# Reading a minibinder's interface with a Streptomyces sigma factor domain

Our target is a Streptomyces protein containing an RNA polymerase sigma factor 70 region 4 type 2 domain: MASWVDARGAYRMVLERIVLLSDKQREVMGRCAIAGQPLGDAAKEMGIKAATARVHLCRARQALEDVHEQLRELGVIDTSEGRQ

We start from this 71-residue minibinder: KIKKRLKLWDVHLRIAKAESDEEFDEILEELLELMEETFSDEEIEEAEEAAGGGDGKYKVAIYLLLRDIFN

Here is the predicted structure of the unmutated complex.
Amino acid sequence: MASWVDARGAYRMVLERIVLLSDKQREVMGRCAIAGQPLGDAAKEMGIKAATARVHLCRARQALEDVHEQLRELGVIDTSEGRQ
Amino acid sequence: KIKKRLKLWDVHLRIAKAESDEEFDEILEELLELMEETFSDEEIEEAEEAAGGGDGKYKVAIYLLLRDIFN
Repeated sequence: MASWVDARGAYRMVLERIVLLSDKQREVMGRCAIAGQPLGDAAKEMGIKAATARVHLCRARQALEDVHEQLRELGVIDTSEGRQ
Repeated sequence: KIKKRLKLWDVHLRIAKAESDEEFDEILEELLELMEETFSDEEIEEAEEAAGGGDGKYKVAIYLLLRDIFN
């Protein structure tokens, strides 16, 4: 039985999880995942060690993986490239 | 460009803080305009095809955001 949630609600779910990230997690996510800044450069500009930045990024992706799976289960997102 | 993508990220965060449906929709329109400036026509078309029309603008935003996060 498929659950239904509108696309506006699904977007809000993603955003709510992003708000719950730590400030450092959100900043590394924005710099590295969204903007494509190399991790070492991002760490330098943030004033933290590269290893610390890597942990922040890993944990941010980990935290968002749950909402990503929830949206897939709800049928809100699909992949046109064969990801099911 | 890194600068435009950082601006895109900031707009997503601003939407997350919206306190009304009206504010949400206003910032979303800003986001959609920025996405058109930031992503190629091919990337937008891919996302629109995946979204299927209708309320597809939210699905376009979700698709491109999650693609970047998990790419």

The site is mostly helical. Target Y11 and L15 offer a hydrophobic surface beside the positive R8 and R12, and another patch runs from I18 through M29 to I34 and A35. Target R61, L64, E65 and H68 continue the site, with V76 and I77 in a loop. The binder meets it with helices 1, 2 and 4.

Every structure and effect you will see comes from computational prediction, with no experiment to confirm it. Each variant is built on the running best, and all replacements are in the binder.

## 1. W9→M + D68→F

What W9→M + D68→F does to predicted binding is weaken it sharply. W9 spreads across target I18, R26, M29, G30 and I34 and hydrogen-bonds to the R26 backbone. Methionine keeps only R26 and I34, while F68 lies against target I34 as the aspartate did. Losing the broad ring is a likely cost, though we cannot separate the two changes.

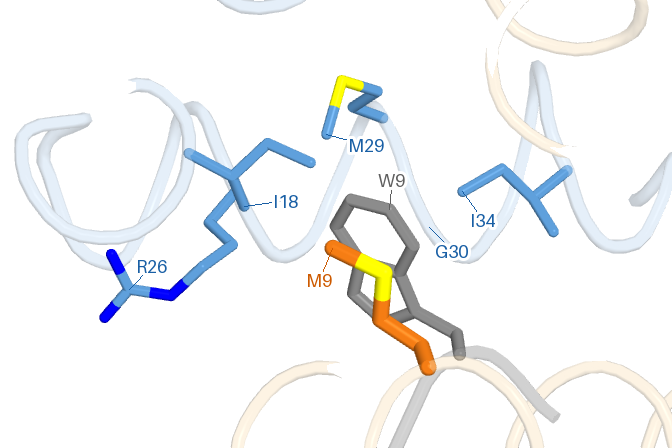
W9→M by target I18, R26, M29, G30 and I34, with the old side chain gray, the new one orange and target residues blue. These views use one predicted model apiece and draw its polar contacts as dashes; some don't hold up in repeat predictions, and the text doesn't count them.

## 2. L8→V + L28→H

With L8→V + L28→H, the binder is predicted to outperform the running best. Position 8 stays off the interface. L28 only grazes target Y11, whereas histidine rests against it, and binder L66 picks up target V14. Ring-to-ring contact may explain the gain, and both replacements carry forward.

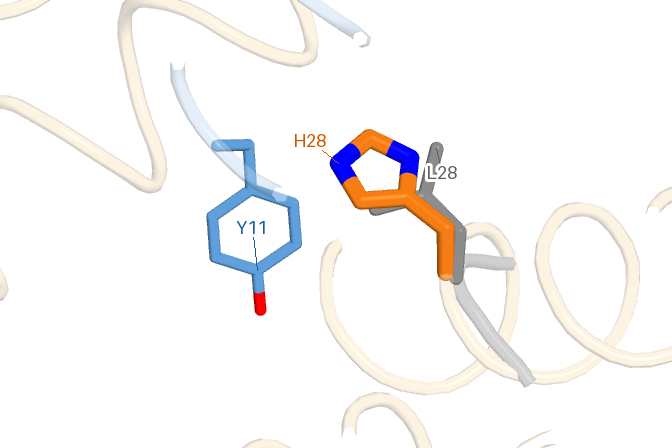
L28→H beside target Y11.

## 3. Y63→L + D68→I

The Y63→L + D68→I variant is expected to bind far less tightly than the running best. Leucine gives up the tyrosine's contact with target T79. I68 still meets target I34, but binder R5 loses its hydrogen bond to that residue's backbone. A hydrophobic side chain beside I34 looks sensible on paper, yet it does not rescue this pair.

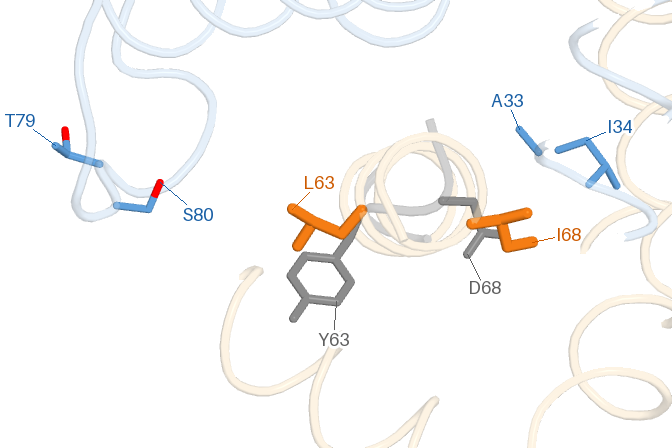
D68→I and Y63→L with target A33, I34, T79 and S80.

## 4. L6→A + I15→M + I69→V

The thing to know about L6→A + I15→M + I69→V is that it weakens the modelled interaction. Alanine loses target R31 and hardly reaches A35, and methionine keeps target Y11 but loses L15. V69 preserves the isoleucine's contacts. Thinner coverage along helix 1 is a plausible cause.

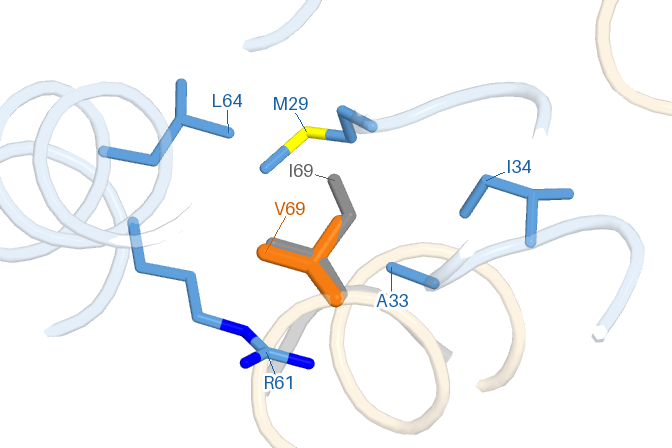
I69→V among target M29, A33, I34, R61 and L64.

## 5. A50→H + L66→W

A50→H + L66→W lowers the predicted affinity. H50 adds a hydrogen bond to the backbone of target D78. W66 keeps the leucine's partners, target V14, H68 and I77, adds L64, V67 and L71, and hydrogen-bonds to H68. The interface looks richer, so the contacts do not explain the loss.

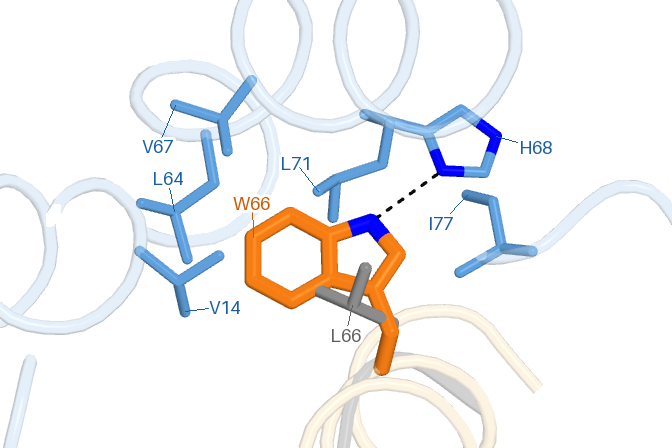
L66→W among target V14, L64, V67, H68, L71 and I77.

## 6. L13→F + D68→K

Given L13→F + D68→K, the binder underperforms the running best in the prediction. F13 retains target R26 and extends to V19. K68 still touches target I34, but reverses the charge, and binder R5 again loses its hydrogen bond. A positive charge may sit poorly on this arginine-rich target, although the phenylalanine could also be responsible.

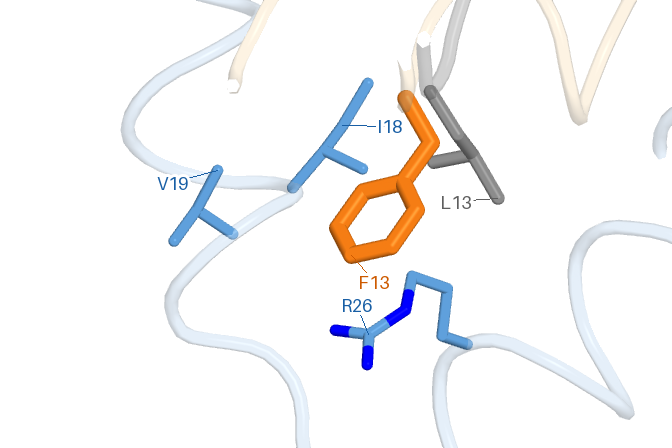
L13→F near target I18, V19 and R26.

## 7. A16→F + I69→K

The complex with the A16→F + I69→K variant is predicted to be far weaker, and the binder cannot be placed reliably. We can reason only from the old contacts. A16 sits against target L15, where a ring may not fit. I69 lies on target M29 and L64, a hydrophobic spot likely to be unwelcoming to lysine.

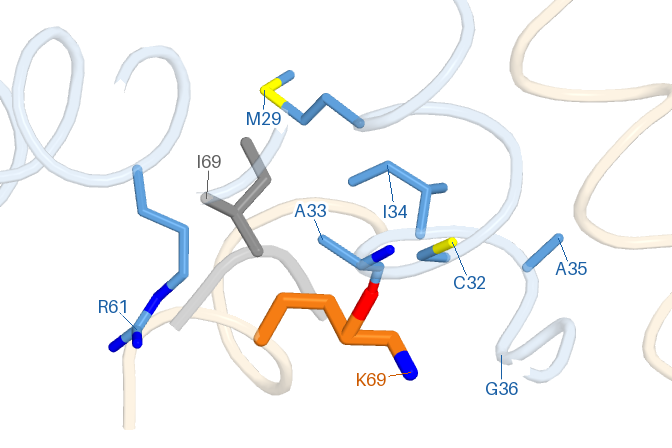
I69→K with target residues including M29, I34 and R61.

## 8. D21→E + A50→G

The thing about D21→E + A50→G is that it leaves the computed interaction about where it was. Glutamate keeps the aspartate's salt bridges to target R8 and R12, suggesting that either acid serves. G50 gains a backbone hydrogen bond with target D78 while binder R5 loses its own to I34. We keep the running best.

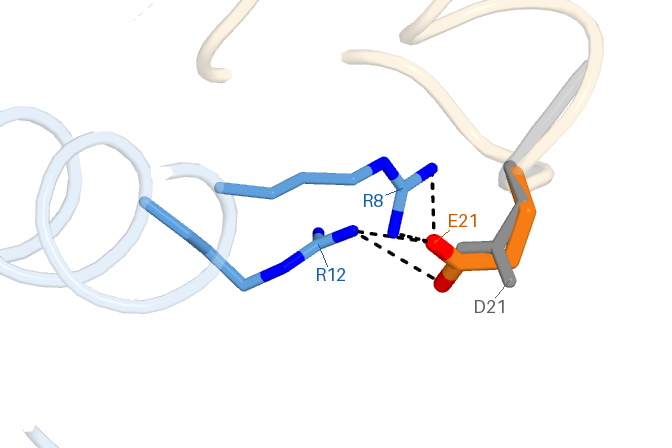
D21→E facing target R8 and R12.

## 9. Y58→E + F70→E

What Y58→E + F70→E does to expected binding is weaken it. E58 keeps target A7 and R8, reaches Y11 and forms a salt bridge with R8. F70 had covered target R61, L64, E65 and H68. Its replacement hydrogen-bonds to H68 but leaves R61 and L64 and puts a negative charge beside E65. Repulsion and lost aromatic surface probably outweigh the new bonds.

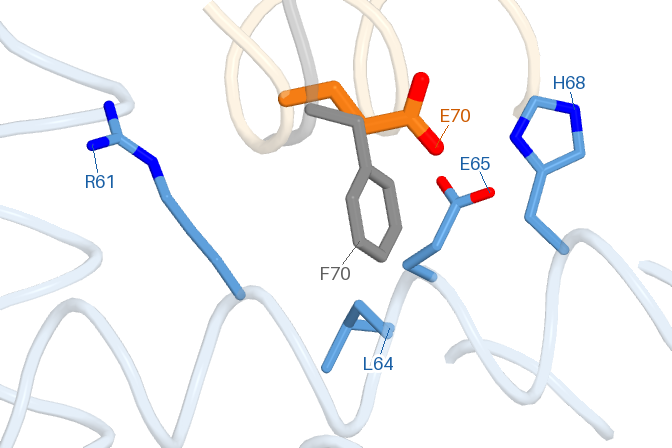
F70→E by target R61, L64, E65 and H68.

## 10. I15→R + A16→T + L66→I

Assess I15→R + A16→T + L66→I, and the binder is predicted to fall far behind the running best. R15 hydrogen-bonds to target Y11 but abandons L15, T16 adds target V19, and I66 trades target I77 for L71. Binder H28 and A61 both lose Y11, so the fit around that tyrosine may be disturbed.

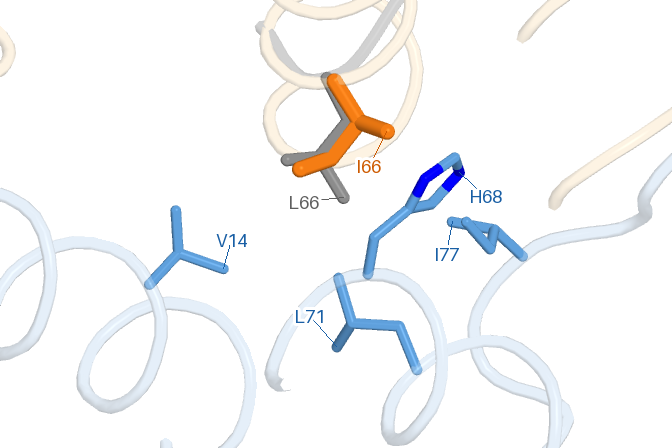
L66→I among target V14, H68, L71 and I77.

## 11. A16→L + A61→G

The A16→L + A61→G variant binds much less tightly in the model. Leucine reaches target V19 as well as L15, while glycine removes the methyl group resting on target Y11 and may loosen helix 4. Phenylalanine, threonine and leucine at 16 have now all accompanied large losses, which suggests limited room, though none is tested alone.

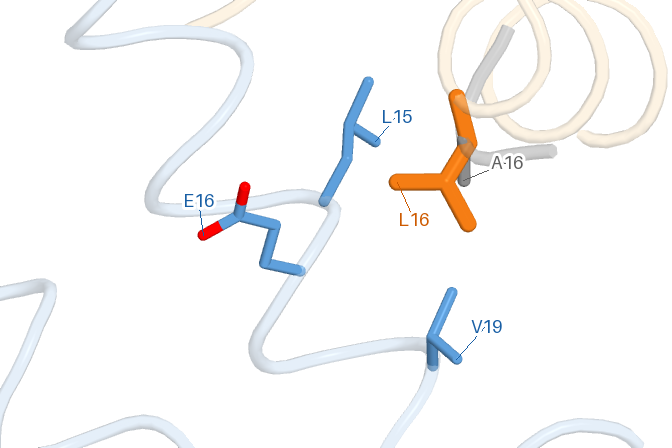
A16→L near target L15, E16 and V19.

## 12. D21→Q + D55→K + Y58→V

D21→Q + D55→K + Y58→V weakens the predicted interaction. Glutamine still touches target R8 but loses the salt bridges to R8 and R12. K55 leaves the interface, ending both an unfavorable approach to target D6 and a contact with A7. V58 keeps target A7 and R8 and adds Y11, which binder H28 and A61 lose. Since glutamate at 21 was tolerated, the missing charge is a reasonable suspect.

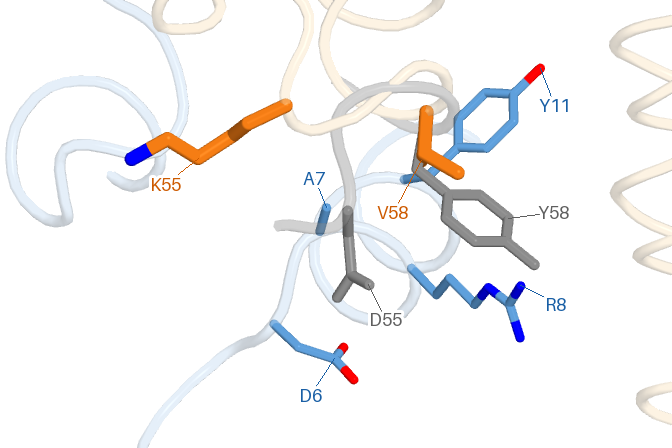
Y58→V and D55→K by target D6, A7, R8 and Y11.

## 13. R5→Y + Y63→R

The effect of R5→Y + Y63→R on computed binding is to weaken it. Y5 keeps target A35 but loses all contact with I34. R63 exchanges target T79 for I77 and a salt bridge with D78. Meanwhile binder H28, I62 and L66 lose target Y11, I77 and V14 respectively, perhaps more than the salt bridge can repay.

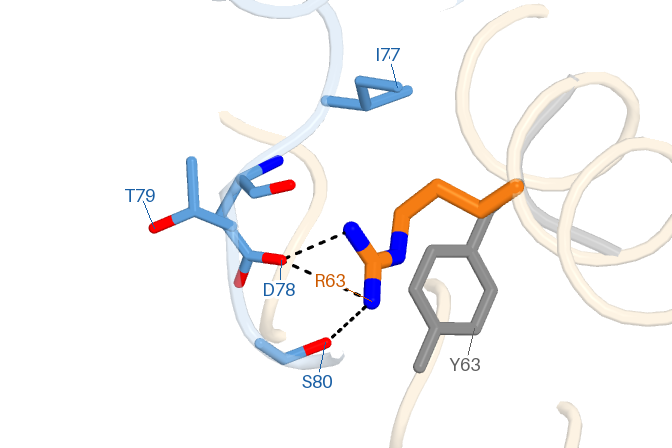
Y63→R along target I77, D78, T79 and S80.

## 14. I44→L + A61→S

With I44→L + A61→S, the binder is expected to beat the running best, and both replacements stay. Position 44 makes no lasting contact. Serine sits against target Y11 as alanine did, and binder Y58 now joins it there. Binder D55 withdraws from target A7 and the like-charged D6. These shifts may help, but both also occur in losing variants. Binder R5 loses its hydrogen bond too, so that bond appears dispensable.

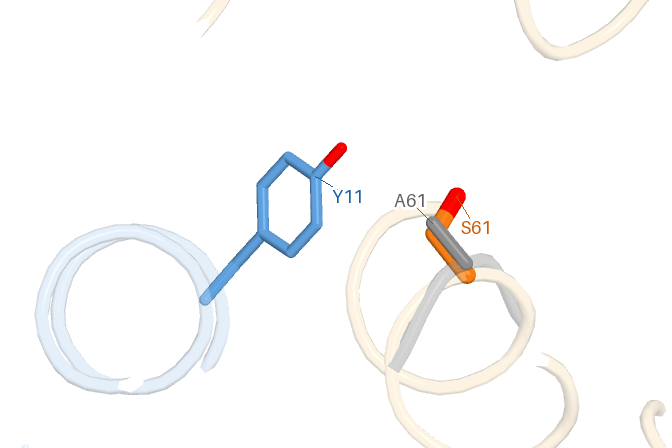
A61→S against target Y11.

## 15. K1→S + L6→M + G54→E

The K1→S + L6→M + G54→E variant is predicted to bind more tightly than the running best, and all three carry forward. Positions 1 and 54 stay clear of the target, and M6 touches target A35 just as leucine did. The contacts offer no explanation, though replacing glycine could steady helix 4.

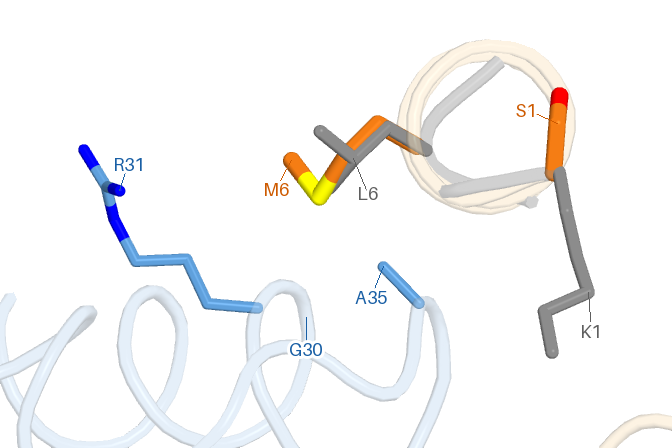
L6→M and K1→S, with target G30, R31 and A35.

## 16. W9→L + D68→V

The thing to know about W9→L + D68→V is that it greatly weakens the modelled interaction. Leucine holds target M29 and I34 but loses I18, R26 and G30. V68 moves from target I34 to A33 and L64, with a backbone hydrogen bond to R61. Like methionine, leucine seems too small to stand in for tryptophan, but position 68 changes both times.

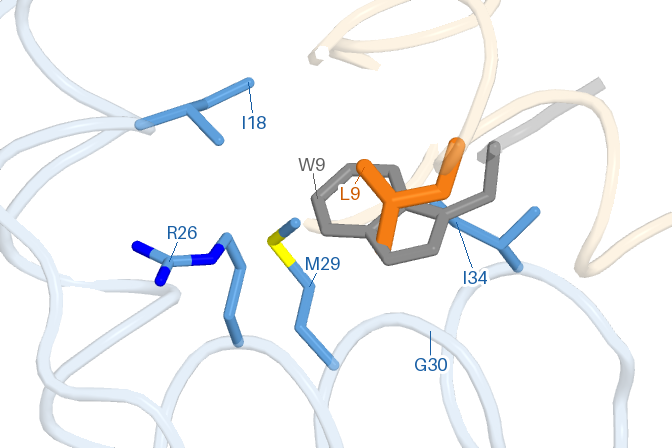
W9→L by target I18, R26, M29, G30 and I34.

## 17. K59→R + L65→I + D68→G

What K59→R + L65→I + D68→G does to predicted binding is reduce it. R59 leaves target A7 for W4 and V76 and hydrogen-bonds to the backbones of G75 and V76. I65 firms up a faint contact with target V14. Glycine at 68 loses target I34 and only brushes A33. Once more, a variant without D68 falls behind despite gains elsewhere.

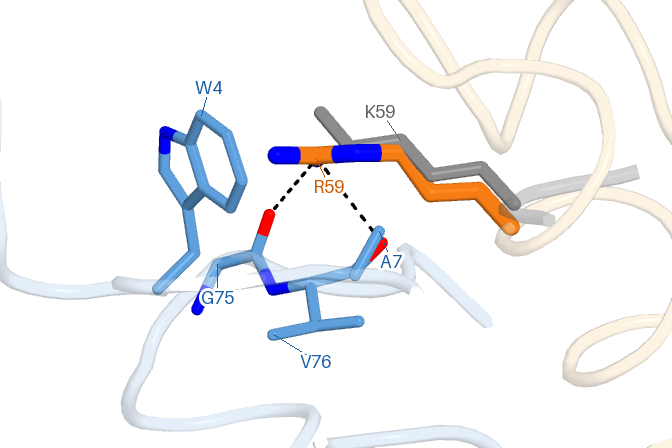
K59→R among target W4, A7, G75 and V76.

## 18. M6→F + I15→V

With M6→F + I15→V, the binder performs much like the running best in the prediction. F6 adds target G30 and R31 to A35, while V15 keeps target L15 but loses Y11. The two may cancel, or each may matter little. Neither is adopted.

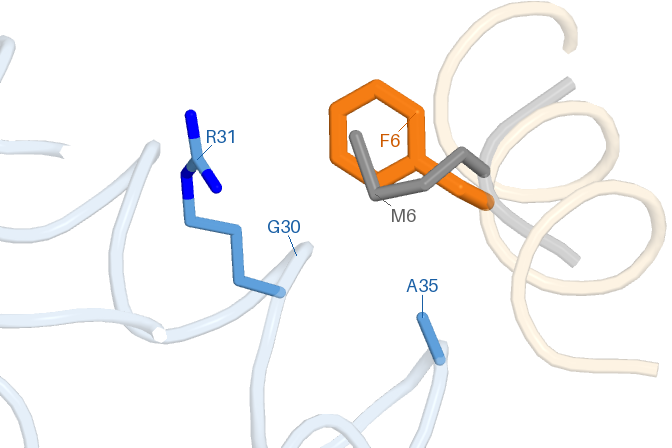
M6→F against target G30, R31 and A35.

## What this target wants from a binder

The best design overall is variant 15, combining K1→S + L6→M + L8→V + L28→H + I44→L + G54→E + A61→S. It is predicted to bind far better than the start, with a confidently modelled interface.

Its sequence is: SIKKRMKVWDVHLRIAKAESDEEFDEIHEELLELMEETFSDEELEEAEEAAGGEDGKYKVSIYLLLRDIFN

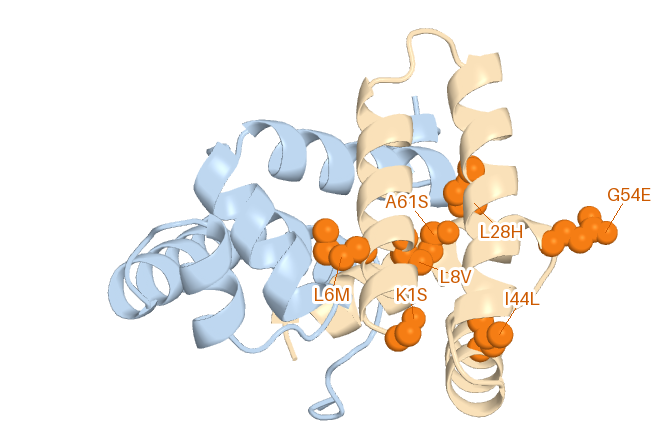
The final complex, with the target pale blue, the binder pale orange and side chains that differ from the start as orange spheres.

The predictions favor surrounding target Y11, here with binder H12, I15, F24, H28, Y58, S61 and I62. That means rings and hydrophobic side chains, a hydrogen bond from H12, and a small residue at 61, where serine serves. Against target L15, they favor alanine at 16 and a branched hydrophobic residue at 15. Target R8 and R12 call for an acid at binder position 21, and binder D25 also pairs with R8.

Across the rest of the site, the models favor the broad ring of binder W9 between target I18 and I34, and a sizeable hydrophobic residue at 6 over target A35. Binder I69 and F70 supply nonpolar cover around target M29 and L64. Every variant replacing binder D68 or Y63 fares worse, so both are worth keeping, though the contacts do not fully say why.

The predictions argue against shrinking position 9, enlarging 16, neutralizing 21, or putting charge at 69 or 70. Because replacements always come in groups, these preferences are inferences. Extra contacts alone are a poor guide, as several variants gain hydrogen bonds or salt bridges and still lose predicted affinity.